# Shaping a minibinder for the ATP phosphoribosyltransferase regulatory subunit

The starting design is a 79-residue minibinder that lays one strand along the edge of a target β-sheet and rests a helix on the neighboring hydrophobic surface. Its target is the ATP phosphoribosyltransferase regulatory subunit of Lactococcus lactis subsp. cremoris, possibly just one domain of it. All structures and binding outcomes here are computed, not measured.

Target sequence: MQQNPLEALTLKNTIVEIGSAAFFKRLCELSGGDAPLFSELLEKKSLSGMKAFVDKHEMRGAPRDLLLALMTTTDLPTMKKLVLATGDEKLSQALEMLEALNLPDKTAICQIHYDFAMVPAMGYYTGLMFQVYVEGVAQAVISGGRYDKLLKQFGKTTGSIGFCVHMDNVMKGLNND

Starting binder: DDNNRMTFTWKDDNGNTLTITRPGKKKKTKKSSSAKDFIKELKKELKKEFSKEILKIIALIIKLFFGDEFAELAELLLS

Backbone model:
Amino acid sequence: MQQNPLEALTLKNTIVEIGSAAFFKRLCELSGGDAPLFSELLEKKSLSGMKAFVDKHEMRGAPRDLLLALMTTTDLPTMKKLVLATGDEKLSQALEMLEALNLPDKTAICQIHYDFAMVPAMGYYTGLMFQVYVEGVAQAVISGGRYDKLLKQFGKTTGSIGFCVHMDNVMKGLNND
Amino acid sequence: DDNNRMTFTWKDDNGNTLTITRPGKKKKTKKSSSAKDFIKELKKELKKEFSKEILKIIALIIKLFFGDEFAELAELLLS
């Protein structure tokens, strides 16, 4: 059997990044009607682009501080403080949903980080999103998210989750070794 | 490529759904009526392409983030 590629794959320094589709969508609502550019800046992790964006839209105070911190803030208490200063209830609710997960920052097999600038890979995600990275590969090897809106029409609380395993990115990790 | 993928879908009696997709294969859709059948088929197809660590990560994500709805599935995936 061809088991060698599976056995040869070493998940070195695996990182699971956690984001919120609700948080991202609310940020887009607050971006002054320029959501496509805002999304692109988040995807590129462009701090200089975000600075130009907030200057162009004449943002001041807490909203400005929040947008400038999105790409560099990884701890939940700091992000909660930034969001609280804006007074926005939907941003606060999205962070409370993340906090309720009570995630450890590390397990036996991975580190767990928040990415408050995460852009949904799929537009239908409604809640938790995640991306998995391994050392030596710039793109995620696994991505996925939760989407619950389909069942809201029937008055039930149920969940749908999807995982995409990006095998070409896994194979890049093997070739780097 | 989105046009070339293999998809595994499981749905419980309460309407909860889990979908796992592997791009870069010929398009296939596999549905399962039980958690055991889902895991058996998933492990069969993923053994060729994924390490045990990837399956552990999937199980961990299910256990930590998606609550009790999928807990039995996560345990079967690890077994």
């Amino acid at each position: 059997m061809q088991q060698n590629p599976l056995e040869a794959l070493t998940l070195k320094n695996t990182i699971v990044e956690i984001g919120s589709a609700a948080f991202f969508k609310r940020l887009c609502e607050l971006s002054g009607g320029d959501a496509p550019l805002f999304s692109e800046l988040l995807e590129k992790k462009s701090l200089s682009g975000m600075k130009a964006f907030v200057d162009k839209h004449e943002m001041r105070g807490a909203p400005r501080d929040l947008l400038l911190a999105l790409m560099t803030t990884t701890d939940l208490p700091t992000m909660k403080k930034l969001v609280l200063a804006t007074g926005d209830e939907k941003l606060s609710q999205a962070l409370e949903m993340l906090e309720a997960l009570n995630l450890p920052d590390k397990t036996a097999i991975c580190q767990i980080h928040y990415d408050f600038a995460m852009v949904p890979a799929m537009g239908y995600y409604t809640g938790l999103m995640f991306q998995v990275y391994v050392e030596g590969v710039a793109q995620a090897v696994i991505s996925g998210g939760r989407y619950d809106k389909l069942l809201k029409q029937f008055g039930k609380t149920t969940g749908s989750i999807g995982f995409c395993v990006h095998m070409d990115n896994v194979m890049k990790g093997l070739n780097n070794d | 490529d989105d046009n070339n993928r293999m998809t595994f879908t499981w749905k419980d009696d309460n309407g909860n759904t889990l979908t796992i997709t592997r791009p870069g294969k010929k398009k296939k859709t596999k549905k399962s009526s039980s958690a055991k059948d889902f895991i058996k088929e998933l492990k069969k197809e993923l053994k060729k392409e994924f390490s045990k660590e990837i399956l552990k990560i999937i199980a961990l994500i299910i256990k930590l983030f998606f609550g009790d709805e999928f807990a039995e599935l996560a345990e079967l995936l690890l077994s």

On the binder's second strand, T17, T19 and T21 form backbone hydrogen bonds with target G159, I161, F163 and V165. The second helix brings I54, I57, I58, I61 and F65 against a patch that includes target L128, F130, I142 and F163, while binder E69 forms a salt bridge with target R146.

Each step makes several changes to the reference, the best design so far, and is compared with it.

## Step 1: I to K at position 20, R to A at 22, F to D at 50

What happens when the pairing strand and a loop change together? Predicted affinity is far lower. Binder I20, R22 and F50 rest on target F163, V165 and M167 between them. K20 and A22 find no lasting partner, and D50 only grazes target L174. The binder shifts, pairing with the sheet through R5 and T7 while T17 lets go. Charges probably suit this nonpolar surface poorly.

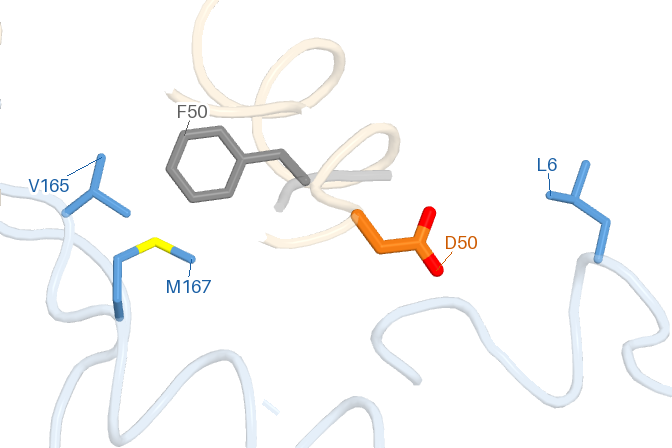
F to D at position 50 near target V165 and M167, with the old side chain gray, the new one orange and target residues blue. In every panel, a dashed line is a polar contact in that particular model; the text counts only contacts that most of the models share.

## Step 2: I to Y at position 61, F to L at 65, E to L at 69

How does the second helix take these changes? The variant underperforms in silico. Position 61 leaves target F130 and F163 for V16, I109 and V132. Binder L65 keeps most of the phenylalanine's partners, trading target L101 for F130. L69 touches target I161 but cannot form the salt bridge. Either the displaced packing at 61 or the lost charge pair could be responsible.

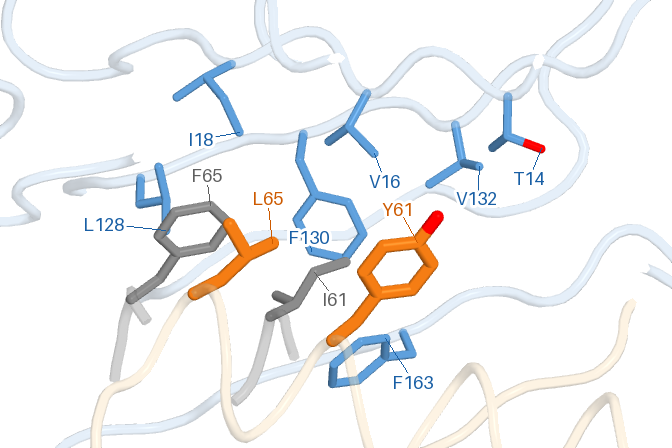
I to Y at position 61 and F to L at 65, with target V16, F130, V132 and F163.

## Step 3: N to L at position 14, E to Y at 49, L to R at 64

Do these changes to a loop and both helices help? They are predicted to be very harmful. Binder position 14 only brushes target T158 before and after. Y49 keeps target M167 and adds V170 and a backbone hydrogen bond with L11, while R64 moves from target L103 to L101. The binder shifts, and its L18 and P23 lose target F163 and C164. The new contacts may come at the expense of the strand's fit.

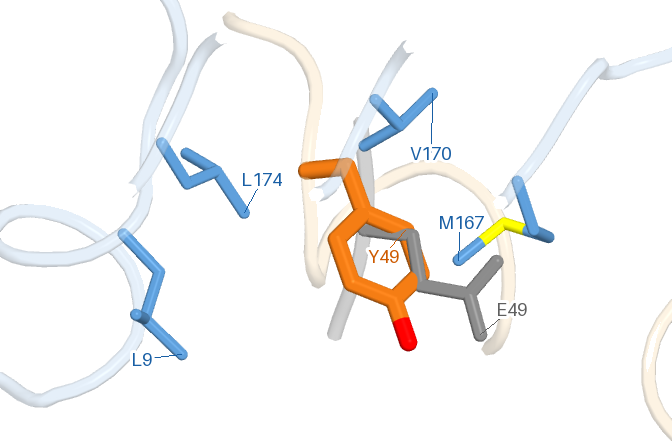
E to Y at position 49 beside target M167 and V170, with the old binder overlaid on the new pose.

## Step 4: L to V at position 18, L to F at 46, K to G at 56

What comes of two smaller side chains and one larger? The modelled interface improves. In the first helix, binder L46 has no lasting target contact, whereas F46 reaches target V165 and M167. V18 keeps target I161 but loses F163, and position 56 stays peripheral. Binder E53 also gains a hydrogen bond to target T10. The ring covering nonpolar surface is a plausible cause, though it is not tested alone. All three changes enter the reference.

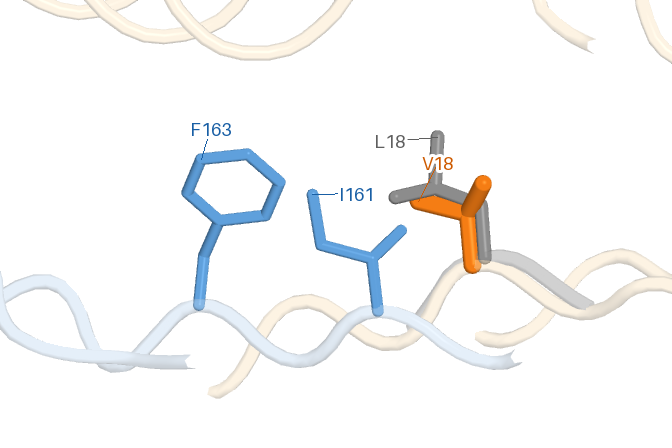
L to V at position 18 beside target I161 and F163.

## Step 5: R to M at position 22, I to W at 58, E to D at 69

Is there room for tryptophan in this combination? The result is a much poorer predicted binder. Binder I58 sits on target F163, but W58 lies against I142 and V165, and binder F46 and I54 both lose V165, perhaps crowded out. M22 gives up the arginine's contact with target M167. The shorter D69 loses what is only a faint touch on target R146 in this reference.

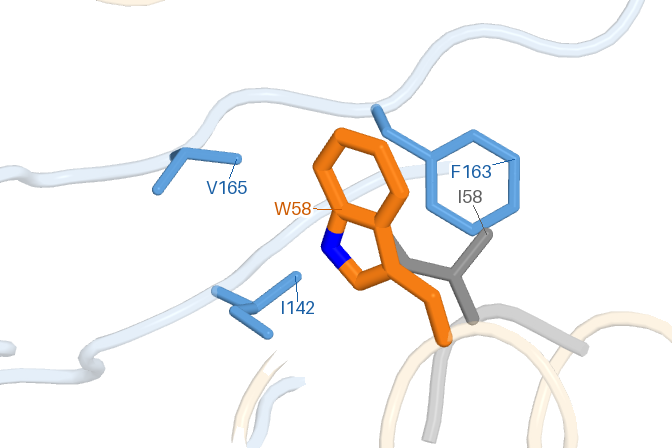
I to W at position 58 among target I142, F163 and V165.

## Step 6: R to F at position 22, F to L at 65

What if the strand gains a ring and the helix gives one up? Predicted affinity is higher, and both changes are kept. Binder F22 settles on target V165, which F46 releases, while binder P23 and F50 pick up M167, the old arginine's partner. L65 retains target I18 and L128, exchanging L101 and F130 for L103. A ring plausibly suits the nonpolar end of the sheet better than arginine. Leucine at 65 also appears in step 2, so its effect seems to depend on its company.

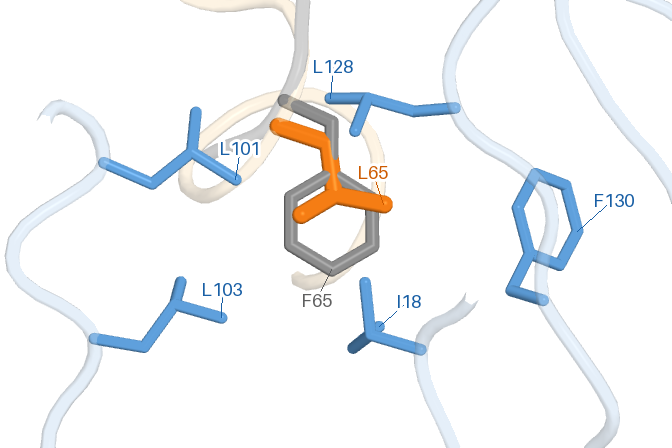
F to L at position 65 among target I18, L101, L103, L128 and F130.

## Step 7: E to N at position 53, I to K at 58, L to V at 65

Can the second helix accommodate this trio? It underperforms badly in silico, with no reliable placement on the target. In the reference, binder E53 touches target T10, I58 meets F163, and L65 meets I18, L103 and L128. There are no new contacts to interpret, but burying lysine against F163 would be costly, and valine has less reach than leucine.

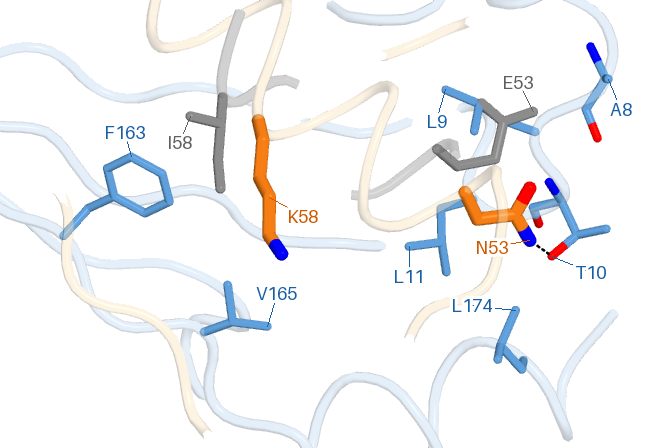
E to N at position 53 and I to K at 58, with target T10, L11 and F163.

## Step 8: V to E at position 18, I to M at 58, E to Q at 69

How does adding one negative charge and removing another, alongside a methionine, play out? The modelled interface deteriorates sharply. Binder V18 touches target I161 and F163 in this reference, but E18 holds neither. M58 only skims target F163, and neutral Q69 loses the salt bridge to R146. The binder shifts, with R5 pairing to the sheet as N16 and T17 lose hydrogen bonds. As in step 1, a charge on the strand's hydrophobic face may be unsettling the pairing.

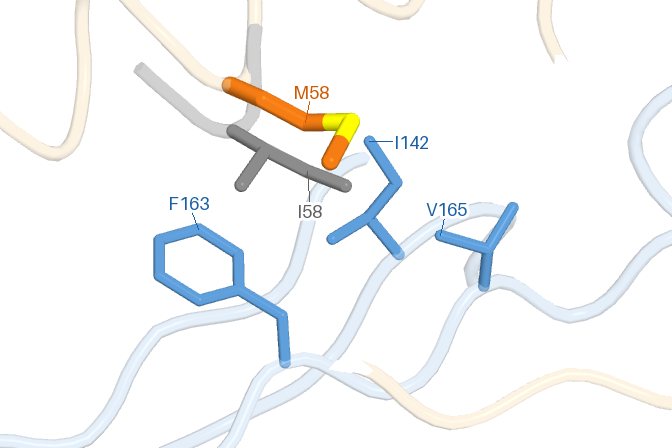
I to M at position 58 near target I142, F163 and V165.

## Step 9: N to R at position 16, V to L at 18, I to V at 20, G to K at 56

What follows from reworking the strand and restoring the original residues at 18 and 56? This variant is a better predicted binder and becomes the reference. Binder R16 loses the asparagine's hydrogen bond to target G159. L18 touches target I161 but not F163, V20 keeps F163, and K56 stays at the margin. Elsewhere, binder F46 regains target V165 and I57 adds L11. These contacts do not clearly explain the gain, although lysine generally stabilizes a helix better than glycine.

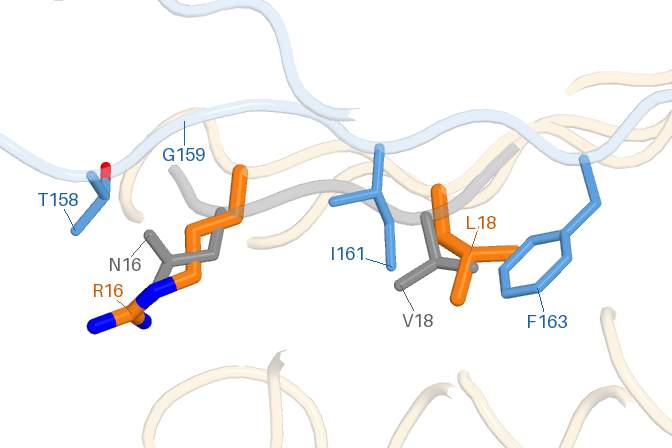
N to R at position 16 and V to L at 18, beside target T158, G159, I161 and F163.

## Step 10: F to L at position 22, I to L at 57, I to L at 61, F to L at 66

Can leucine stand in at all these sites? Predicted affinity is much lower. Binder L22 still meets target V165, L57 trades target V132 for T14, and L61 adds V132 and I142. The clearest loss is at 66, where phenylalanine spans target L128, F130, R146 and I161 but leucine reaches only I161. Binder F46 also loses V165. Side-chain shape appears to matter as well as hydrophobicity.

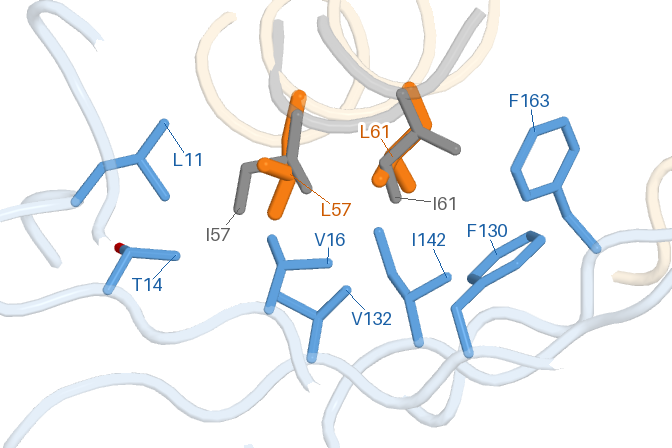
I to L at positions 57 and 61, with target L11, T14, F130, V132 and I142.

## Step 11: G to Y at position 15, K to H at 52, I to K at 58

What about two peripheral changes and one central one? Together they are predicted to be severely harmful, and no dependable bound arrangement emerges. In the reference, binder G15 just brushes target S160, K52 has no regular partner, and I58 rests on target F163. Lysine at 58 is shared with step 7, making it the main suspect, though losing glycine could also strain the binder's backbone.

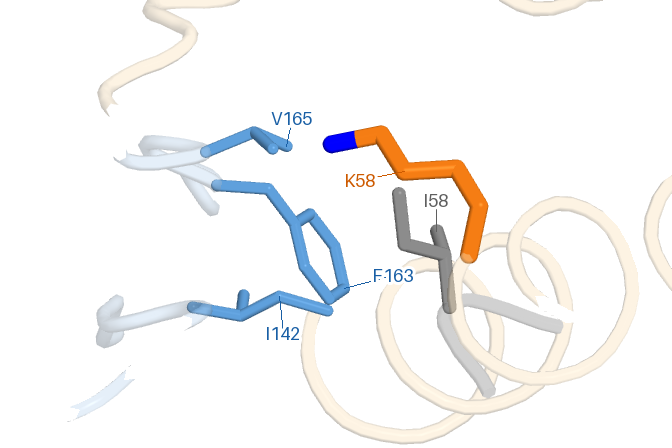
I to K at position 58 near target I142, F163 and V165, with the variant overlaid on the earlier design's pose.

## Step 12: I to S at position 57, L to N at 60, E to Y at 69, F to Y at 70

Does a row of uncharged polar groups suit the second helix? The design is a far poorer predicted binder. Binder I57 contacts target L11, V132 and I142, all of which S57 loses. N60 keeps target I109 but drops T107. Y69 forfeits the salt bridge, while Y70 stays on target I161. Binder I61 also loses target F163. The small polar side chains probably leave hydrophobic surface poorly covered.

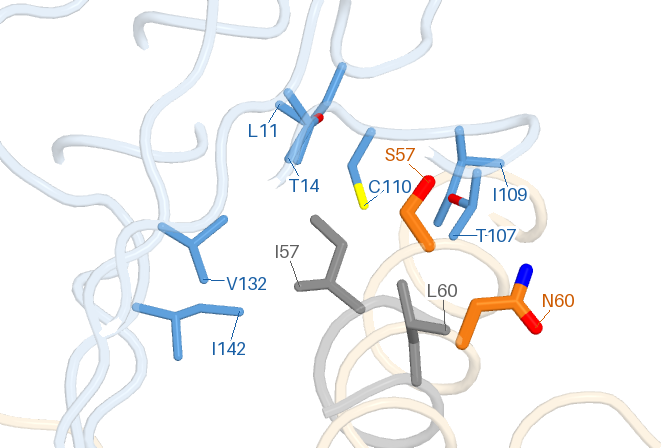
I to S at position 57 and L to N at 60, with target L11, T107, I109, V132 and I142.

## Step 13: T to F at position 21, F to T at 46, L to V at 64

What does swapping threonine and phenylalanine do, along with a shorter residue at 64? The modelled interface deteriorates greatly. Binder F21 preserves the backbone bonds to target F163 and V165 and adds contact with C164. However, T46 loses target V165, and position 64 moves from target P104 to L103. Removing the ring at 46 may contribute, which would fit step 4.

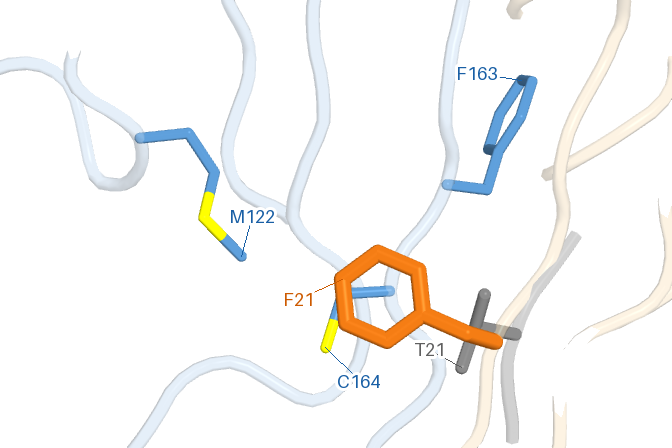
T to F at position 21 beside target M122, F163 and C164.

## Step 14: S to N at position 51, I to S at 58, L to I at 65, F to M at 70

How do changes along the second helix and its preceding loop fare? They underperform by a wide margin in silico. Binder N51 gains only glancing contact with target M167 and V170. S58 still touches target F163, but binder I62 no longer does. I65 keeps target L128 and F130 while losing I18 and L103, and M70 loses target I161. Thinner hydrophobic packing along the helix is a likely explanation.

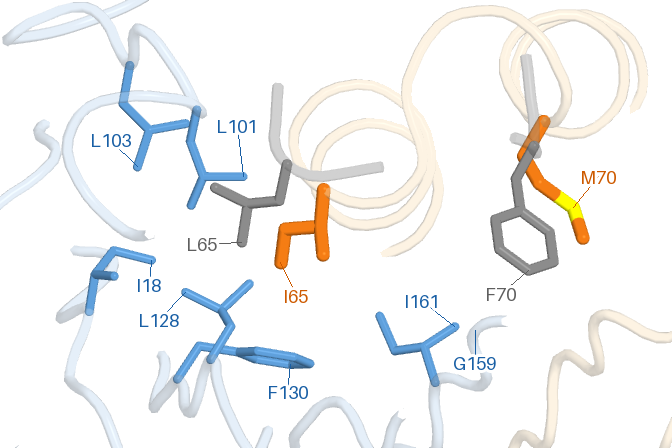
L to I at position 65 and F to M at 70, with target I18, L103, L128, F130 and I161.

## Step 15: T to E at position 19, L to M at 60, L to E at 64, E to L at 69

What is the effect of rearranging glutamates and nonpolar residues? Predicted affinity is substantially lower. Binder E19 keeps its backbone pairing and adds a hydrogen bond to target Y147, and M60 adds target C110 to T107 and I109. But E64 only grazes target P104, where leucine sits snugly, and L69 loses the salt bridge to R146. Those losses may outweigh the gains.

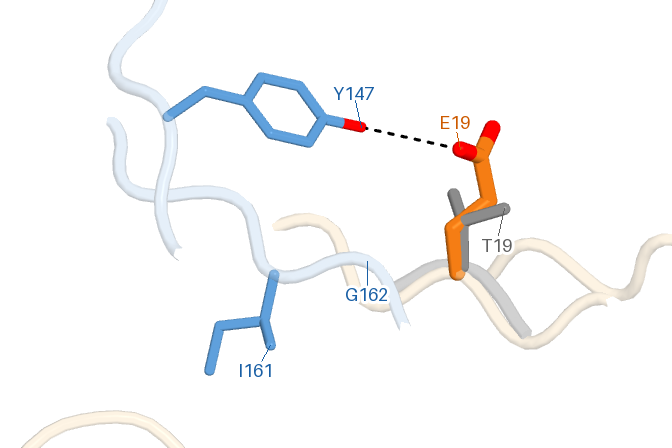
T to E at position 19 beside target Y147, I161 and G162.

## The resulting design

The best design comes from step 9. It is a far better predicted binder than the start, with a confidently modelled interface. Its net changes are N to R at position 16, I to V at 20, R to F at 22, L to F at 46 and F to L at 65.

Final binder: DDNNRMTFTWKDDNGRTLTVTFPGKKKKTKKSSSAKDFIKELKKEFKKEFSKEILKIIALIIKLLFGDEFAELAELLLS

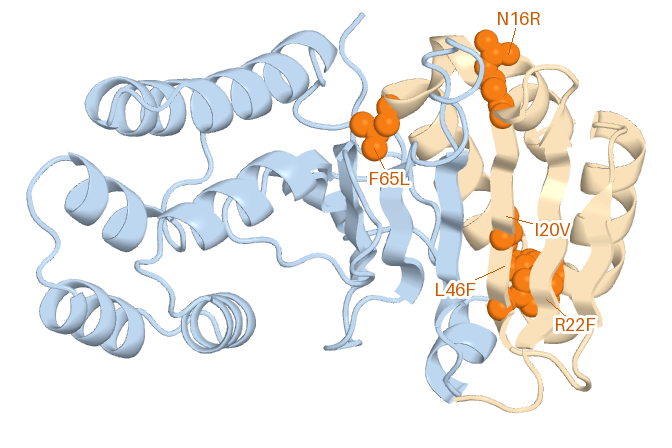
The final complex, with the target pale blue, the binder pale orange and side chains that differ from the start as orange spheres.

## What this target wants

Because changes always come in groups, preferences at single positions are inferences. The predictions favor a strand that pairs with target I161, F163 and V165 through the backbone of binder positions 17, 19 and 21. They favor leucine or valine at 18, isoleucine or valine at 20, and phenylalanines at 22, 46 and 50 over target V165 and M167.

On the second helix, they favor isoleucines at 54, 57, 58, 61 and 62 against the surface around target F130, I142 and F163. Position 58 looks especially demanding, since every variant with a larger, smaller, charged or more flexible residue there is a much poorer predicted binder. Leucines at 60, 64 and 65, rings at 66 and 70, and glutamate at 69 facing target R146 complete the favored pattern.

The predictions disfavor charges at 18, 20, 50, 58 and 64, small polar residues on the helix's hydrophobic face, valine or isoleucine at 65, and replacing E69. An extra hydrogen bond or contact counts for little in these models when the surrounding packing loosens.